The target is 5-formyltetrahydrofolate cyclo-ligase-like isoform X2 from Liolophura japonica.

Target sequence: MVKHSYLPLDCLCLRQNRRLSLSIIQVHKSLLSLAMLLKMPQYQQSRRVSVFLSMKDEIQTHKIMEDLFSSRKDCFIPQYSKAGMKMVRLDSTADYNSLPETRWKIKQPALDDVREDALDTGGLDLILMPGLGFTKRGLRLGRGKGYYDNYLRLCRKKGSNPLTIALAYSVQILDDIPMSESDVPVDHVLFADKSEMRQ

Starting nanobody, numbered sequentially along the chain: EVQLVESGGGLVQPGGSLRLSCAASDYIFLLYVLGWYRQAPGKGREFVAAISSDGETEYADSVKGRFTISRDNSKNTVYLQMNSLRAEDTAVYYCAAFDYHIDEPDYWGQGTQVTVSS

Predicted structure:
Amino acid sequence: MVKHSYLPLDCLCLRQNRRLSLSIIQVHKSLLSLAMLLKMPQYQQSRRVSVFLSMKDEIQTHKIMEDLFSSRKDCFIPQYSKAGMKMVRLDSTADYNSLPETRWKIKQPALDDVREDALDTGGLDLILMPGLGFTKRGLRLGRGKGYYDNYLRLCRKKGSNPLTIALAYSVQILDDIPMSESDVPVDHVLFADKSEMRQ
Amino acid sequence: EVQLVESGGGLVQPGGSLRLSCAASDYIFLLYVLGWYRQAPGKGREFVAAISSDGETEYADSVKGRFTISRDNSKNTVYLQMNSLRAEDTAVYYCAAFDYHIDEPDYWGQGTQVTVSS
Repeated sequence: MVKHSYLPLDCLCLRQNRRLSLSIIQVHKSLLSLAMLLKMPQYQQSRRVSVFLSMKDEIQTHKIMEDLFSSRKDCFIPQYSKAGMKMVRLDSTADYNSLPETRWKIKQPALDDVREDALDTGGLDLILMPGLGFTKRGLRLGRGKGYYDNYLRLCRKKGSNPLTIALAYSVQILDDIPMSESDVPVDHVLFADKSEMRQ
Repeated sequence: EVQLVESGGGLVQPGGSLRLSCAASDYIFLLYVLGWYRQAPGKGREFVAAISSDGETEYADSVKGRFTISRDNSKNTVYLQMNSLRAEDTAVYYCAAFDYHIDEPDYWGQGTQVTVSS
């Protein structure tokens, strides 16, 4: 078992994210990160994409989902259980609207809702990665449960190597994050930088 | 290291009040939904109340209007204010922590006894 040696930093980052999650500035910056993704050739060329269904304090992904459907890309979403996380097919906006919610208003398919599993039908080209914080180099601070790290290891075991992209608020960008041997860096981190916006 | 430490249980008369406390480690307090389950003698554990990290609350129907869950972020502590207690509220009360995505607790406290008796 790998022990996190940077728990105080984890706590500080979480508090900052909570303070800023309802800011109008954060909503505006998330739209800029979205625009960056949609122009990215690696996204445009992808066919089989997983997208996380956002919690309140995360980058909102519903517009990415809409773009996937309108571009006729295959959309996959997380399904969580005690056994881990699977990426299962989402067919349409109507399918999304019919998803049940957990007690905490988190949409996900019910465990007895049998859906196409991405790893059984060819794997994923691209995974949108959630996180509490990121470095520009791709280090990621997750919620500590390791769902995405475990999923990426499973992809590798099955011969799949999807591209990983994170969308981040600028306040989520940190100078450094400690990594263990089991942590998998994100290939690309997209965020709106104030200096870049002035150009 | 994960710790959930309950306190505040005891003996109370019907119609009385008690306040339970659950102190949690920084990691659990920040990342998990915290709540209370209870187990009466000879029965399974049942959901009582829970509170998310941003303050959203849920209650079992049997306790709505009588129990109030709250959190104090400066002390990493969750409280259950139990008013208008009844004999059927007698149970061991467990603090629990669970993931937003899964409705089963990952972590449990050791429990605190609440007894409602005349």

None of these binders was made or tested, so every structure and outcome here is a computed prediction.

With the starting nanobody as the template, what does S53W do to a CDR2 serine that only grazes the target's R18?

Result: Predicted binding is essentially unchanged, and the template stays. The tryptophan lies against target R18 and R143 and hydrogen-bonds to D57, but binder Y27 loses its packing on target G144. Gains and losses may cancel.

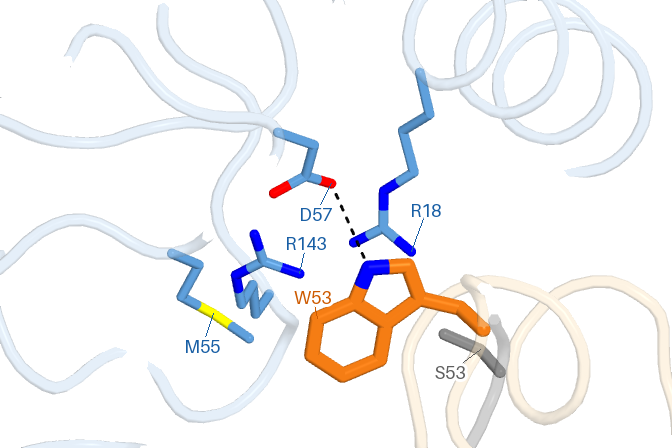
S53W with target R18, M55, D57 and R143; close-ups show the old side chain in gray, the new in orange and target residues in blue. These views use one predicted model apiece and draw its polar contacts as dashes; the text counts only contacts that most of the models share.

What about D26L/A50V/S53W, where binder D26 rests on target C11, A50 on W104, and S53 just reaches R18?

Result: The variant is computed to be unfavorable and is dropped. It cannot be docked reliably, so contacts offer no explanation. Since S53W was neutral alone, suspicion falls on the other two changes.

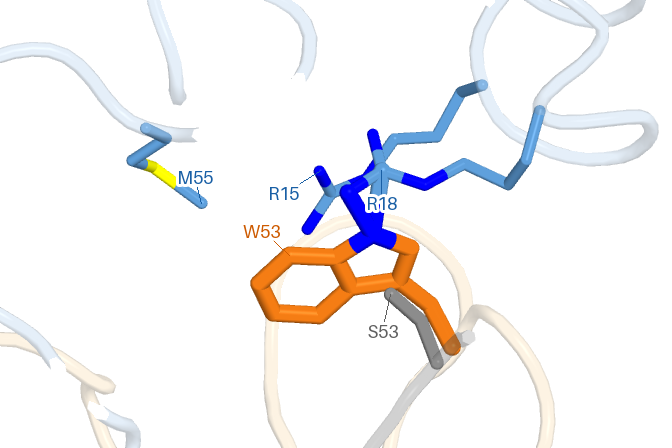
S53W with target R15, R18 and M55.

How does D26E/Y27W/F98Y fare? In CDR1, D26 touches target C11 and Y27 hydrogen-bonds to the G144 backbone, while F98 in CDR3 meets target W104.

Result: It is level with the template by the score and is not adopted. E26 keeps C11 and adds a salt bridge to target R15, W27 finds no stable partner, and Y98 only brushes target R103 and W104. The new charge pair may offset the lost contacts.

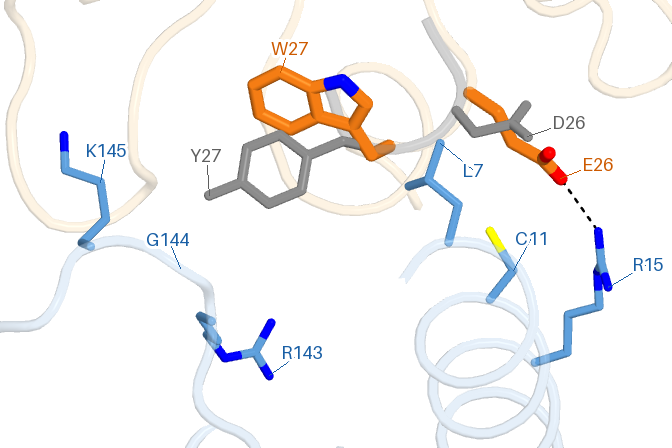
Y27W and D26E with target L7, C11, R15, R143, G144 and K145.

What follows from D26Y/H101K? Binder D26 lies on target C11, and H101 in CDR3 sits against target Y80 and I106, with a backbone hydrogen bond to Q108.

Result: The pair is predicted to weaken binding and is discarded. No trustworthy pose emerges. Losing an acid and adding a lysine may suit this basic target surface poorly, though neither change is isolated.

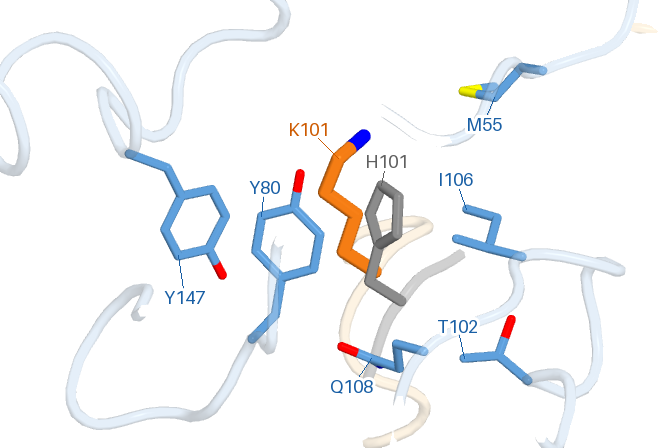
H101K with target M55, Y80, T102, I106, Q108 and Y147.

What happens with D99V/Y100I in CDR3? D99 lightly touches target K145 and Y147, while Y100 covers target M55 and W104 and bonds through its backbone to T102.

Result: This variant is inferior by the score, so the template stands. Its placement is too uncertain to read contacts from. Two adjacent β-branched residues might distort the loop.

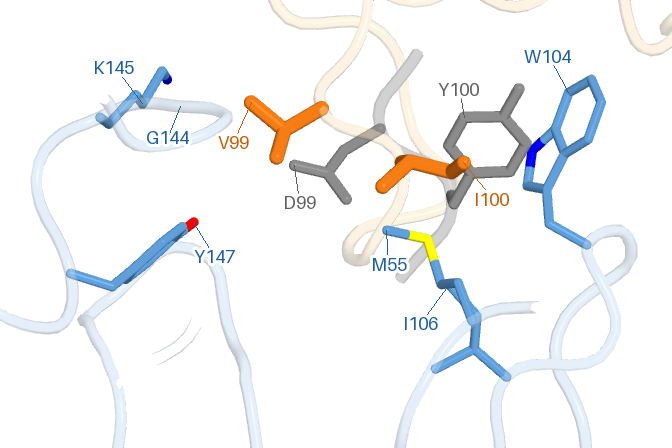
Y100I and D99V with target M55, W104, I106, G144, K145 and Y147.

And D99G/I102F, given that binder D99 skims target K145 and Y147, and I102 leans on S81 and K82?

Result: Binding is predicted to weaken sharply, and the variant is set aside. The model settles on no pose. Both variants lacking D99 fare poorly, hinting that the aspartate matters, but each carries a second change.

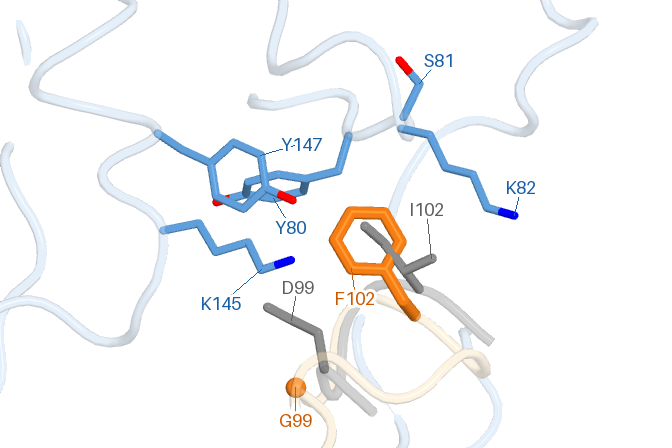
I102F and D99G with target Y80, S81, K82, K145 and Y147.

What does Y100P/H101F do, when binder Y100 contacts target M55, T102 and W104, and H101 contacts Y80, I106 and Q108?

Result: The pair is computed to be favorable and becomes the template. P100 lies against target W104 and I106. F101 keeps the histidine's contacts and adds target R143, while binder D99 settles onto target Y147. A more hydrophobic ring probably suits the site by Y80 and I106, and proline may steady the loop, but the credit cannot be divided.

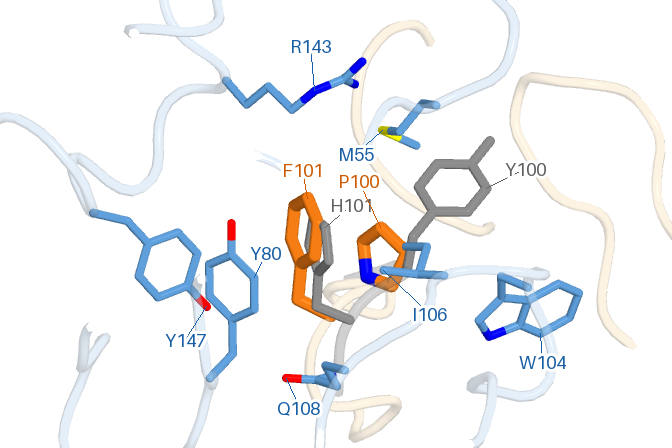
H101F and Y100P with target M55, Y80, W104, I106, Q108, R143 and Y147.

What is the effect of L31A, at a CDR1 leucine that now presses on target L132 and R143?

Result: This single change is predicted to strengthen binding and is carried forward. The alanine makes only faint contact with target L132, R143 and G144, but its neighbors gain: binder Y27 reaches target Y6 and L141, and binder Y32 reaches G144. The smaller side chain probably lets CDR1 sit closer.

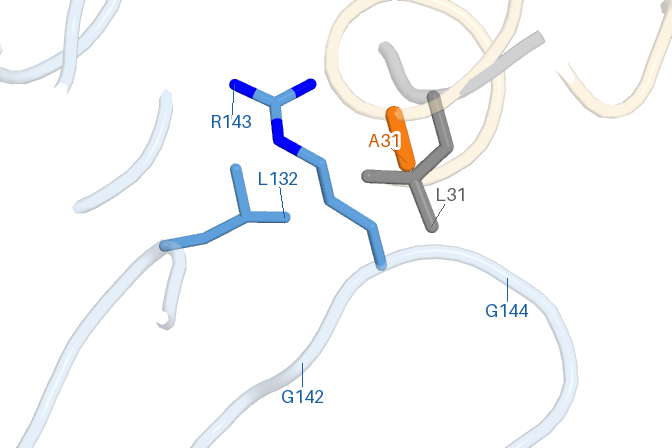
L31A with target L132, G142, R143 and G144.

How does F101I compare? Binder F101 currently contacts target M55, Y80, I106, R143 and Y147, with its backbone bonded to Q108.

Result: Isoleucine is inferior by the score, and phenylalanine stays. Only Y80 and the Q108 bond remain, and binder Y27, L30 and Y32 each lose a contact too. Hydrophobicity alone seems insufficient here, as a branched chain cannot span the site like a flat ring.

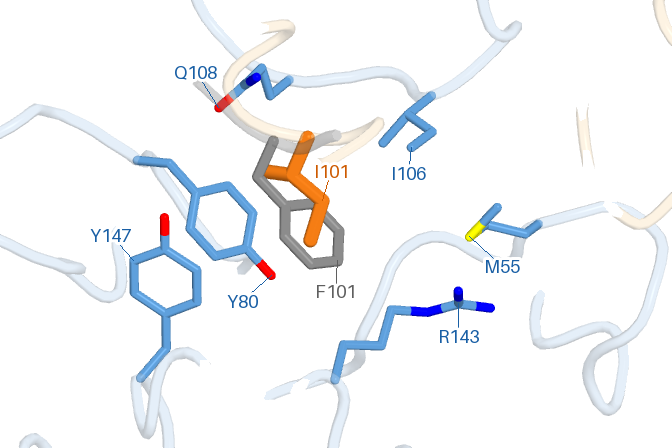
F101I with target M55, Y80, I106, Q108, R143 and Y147.

What comes of E58K/F98I/P100F? E58 in CDR2 rests on target R103 and W104, and in CDR3, F98 grazes target R103 while P100 touches I106.

Result: Superior by the score, this variant becomes the template. K58 keeps the glutamate's partners, I98 makes no lasting contact, and F100 spreads over target M55, W104 and R143. Binder D103 gains target W104, and binder D106 gains K145 as D99 loses its salt bridge there. The new ring may help, though it is not tested alone.

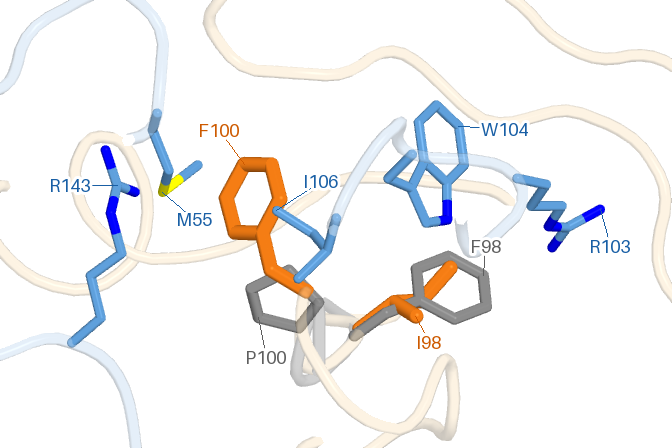
P100F and F98I with target M55, R103, W104, I106 and R143.

What about Y27S/Y32R/I51Y? Binder Y27 lies on target L141 and hydrogen-bonds to the G142 and G144 backbone, Y32 rests on G144, and I51 just brushes W104.

Result: The changes are computed to be strongly unfavorable and are not kept. S27 and Y51 hold no stable contacts, while R32 bonds to the target's R143 backbone and lies along K145. Losing both tyrosines may loosen CDR1, although W27 gave up its contacts without a net penalty. An arginine beside basic residues may also cost something.

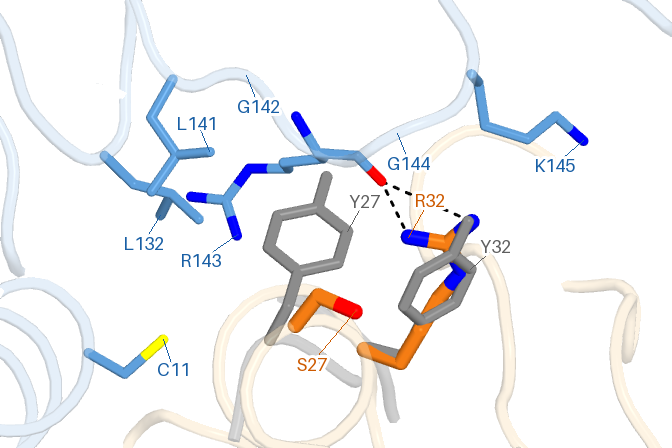
Y27S and Y32R with target C11, L132, L141, G142, R143, G144 and K145.

How does S53A/F101W/D103K perform? Binder S53 skims target R143, and F101 fills the site by Y80 and I106. Binder D103 forms a salt bridge with target R103 and a hydrogen bond with W104.

Result: The variant is far inferior by the score, leaving the template in place. The pose shifts, and A53 and K103 have no steady partners. W101 still packs but loses target R143 and the Q108 bond. Reversing a charge opposite target R103 is a plausible cause, as is the bulkier ring.

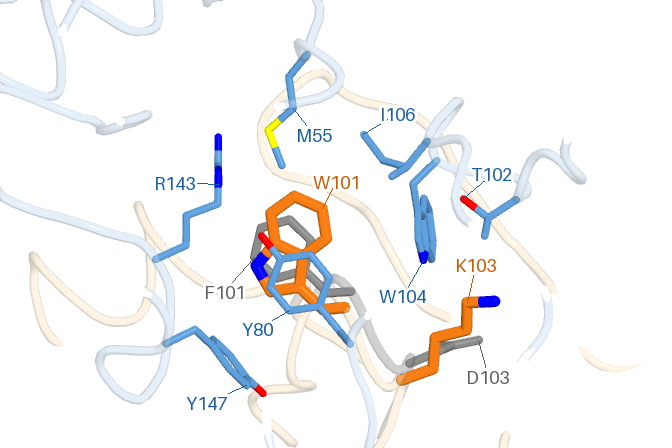
F101W and D103K with target M55, Y80, T102, W104, I106, R143 and Y147.

What does A50L/E56Y/F101L bring? Binder A50 sits on target W104, E56 pairs with K105, and F101 contacts Y80, I106, Q108, R143 and Y147.

Result: A large weakening of binding is predicted, so none of the changes is retained. L50 makes only glancing contact, Y56 trades the salt bridge for target W104, and L101 keeps just target Y80 and Y147. As with F101I, an aliphatic chain seems to underfill this site, and L50 may crowd W104.

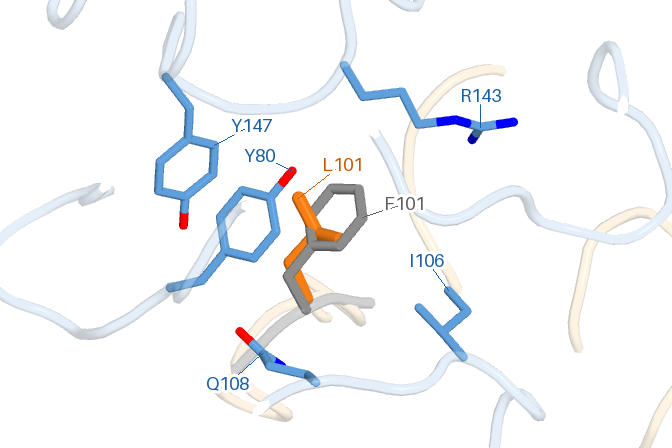
F101L with target Y80, I106, Q108, R143 and Y147.

What happens with F29Y/L34I in CDR1, where F29 lies against target R15 and L34 has no regular target contact?

Result: The pair is computed to be neutral, and the template is unchanged. Neither new residue holds a contact, and framework N73 loses its backbone bond to target R15. These contacts apparently contribute little.

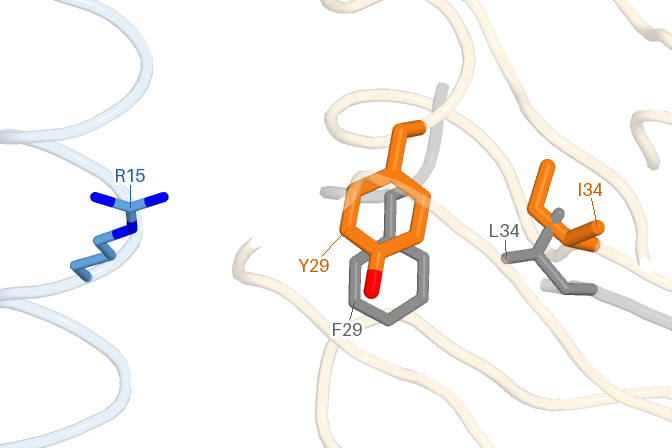
F29Y and L34I with target R15.

How does E56L/F100E/D106A turn out? Binder E56 pairs with target K105, F100 covers M55, W104 and R143, and D106 touches K145.

Result: Predicted binding stays about the same, and the template is retained. L56 meets target W104, and A106 hardly reaches K145. E100 lies on target W104 and I106 and forms a salt bridge with R143, which may compensate for the lost ring.

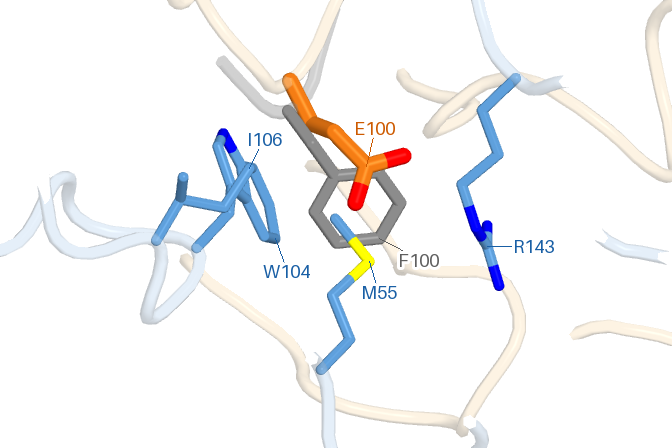
F100E with target M55, W104, I106 and R143.

The best design overall carries L31A/E58K/F98I/Y100F/H101F. It is far superior to the start by the score, with a moderately confident predicted interface.

Final sequence: EVQLVESGGGLVQPGGSLRLSCAASDYIFLAYVLGWYRQAPGKGREFVAAISSDGETKYADSVKGRFTISRDNSKNTVYLQMNSLRAEDTAVYYCAAIDFFIDEPDYWGQGTQVTVSS

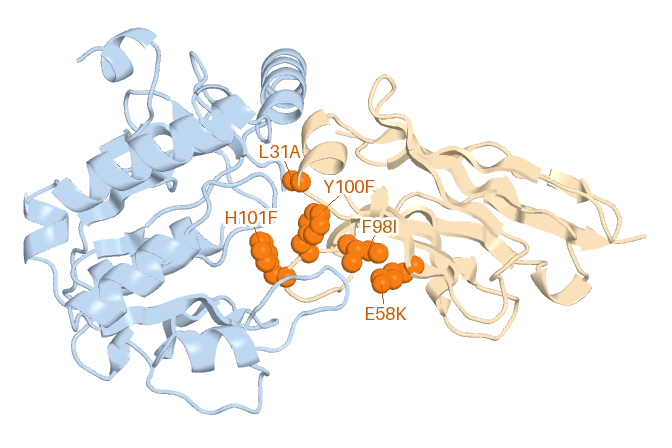
The whole final complex, with the target pale blue, the binder pale orange and side chains that differ from the start as orange spheres.

What, then, does this target want? The predictions favor phenylalanine at binder position 101, among target Y80, I106, R143 and Y147, and a small residue at 31, beside target R143. These two preferences rest on single changes. Position 100 is more permissive, with phenylalanine, proline and glutamate all appearing in variants that hold or improve.

Evidence from combined changes is less certain. It favors a small A50 against target W104, and tyrosines at 27 and 32 along the target's L141–G144 stretch. It also favors acids at binder 26, 99 and 103, near target R15, K145 and R103 respectively. The predictions argue against isoleucine or leucine at 101, added bulk at 50, and positive charge at 32, 101 or 103, although lysine is accepted at 58. Extra contacts, like those of W53, do not by themselves improve predicted binding.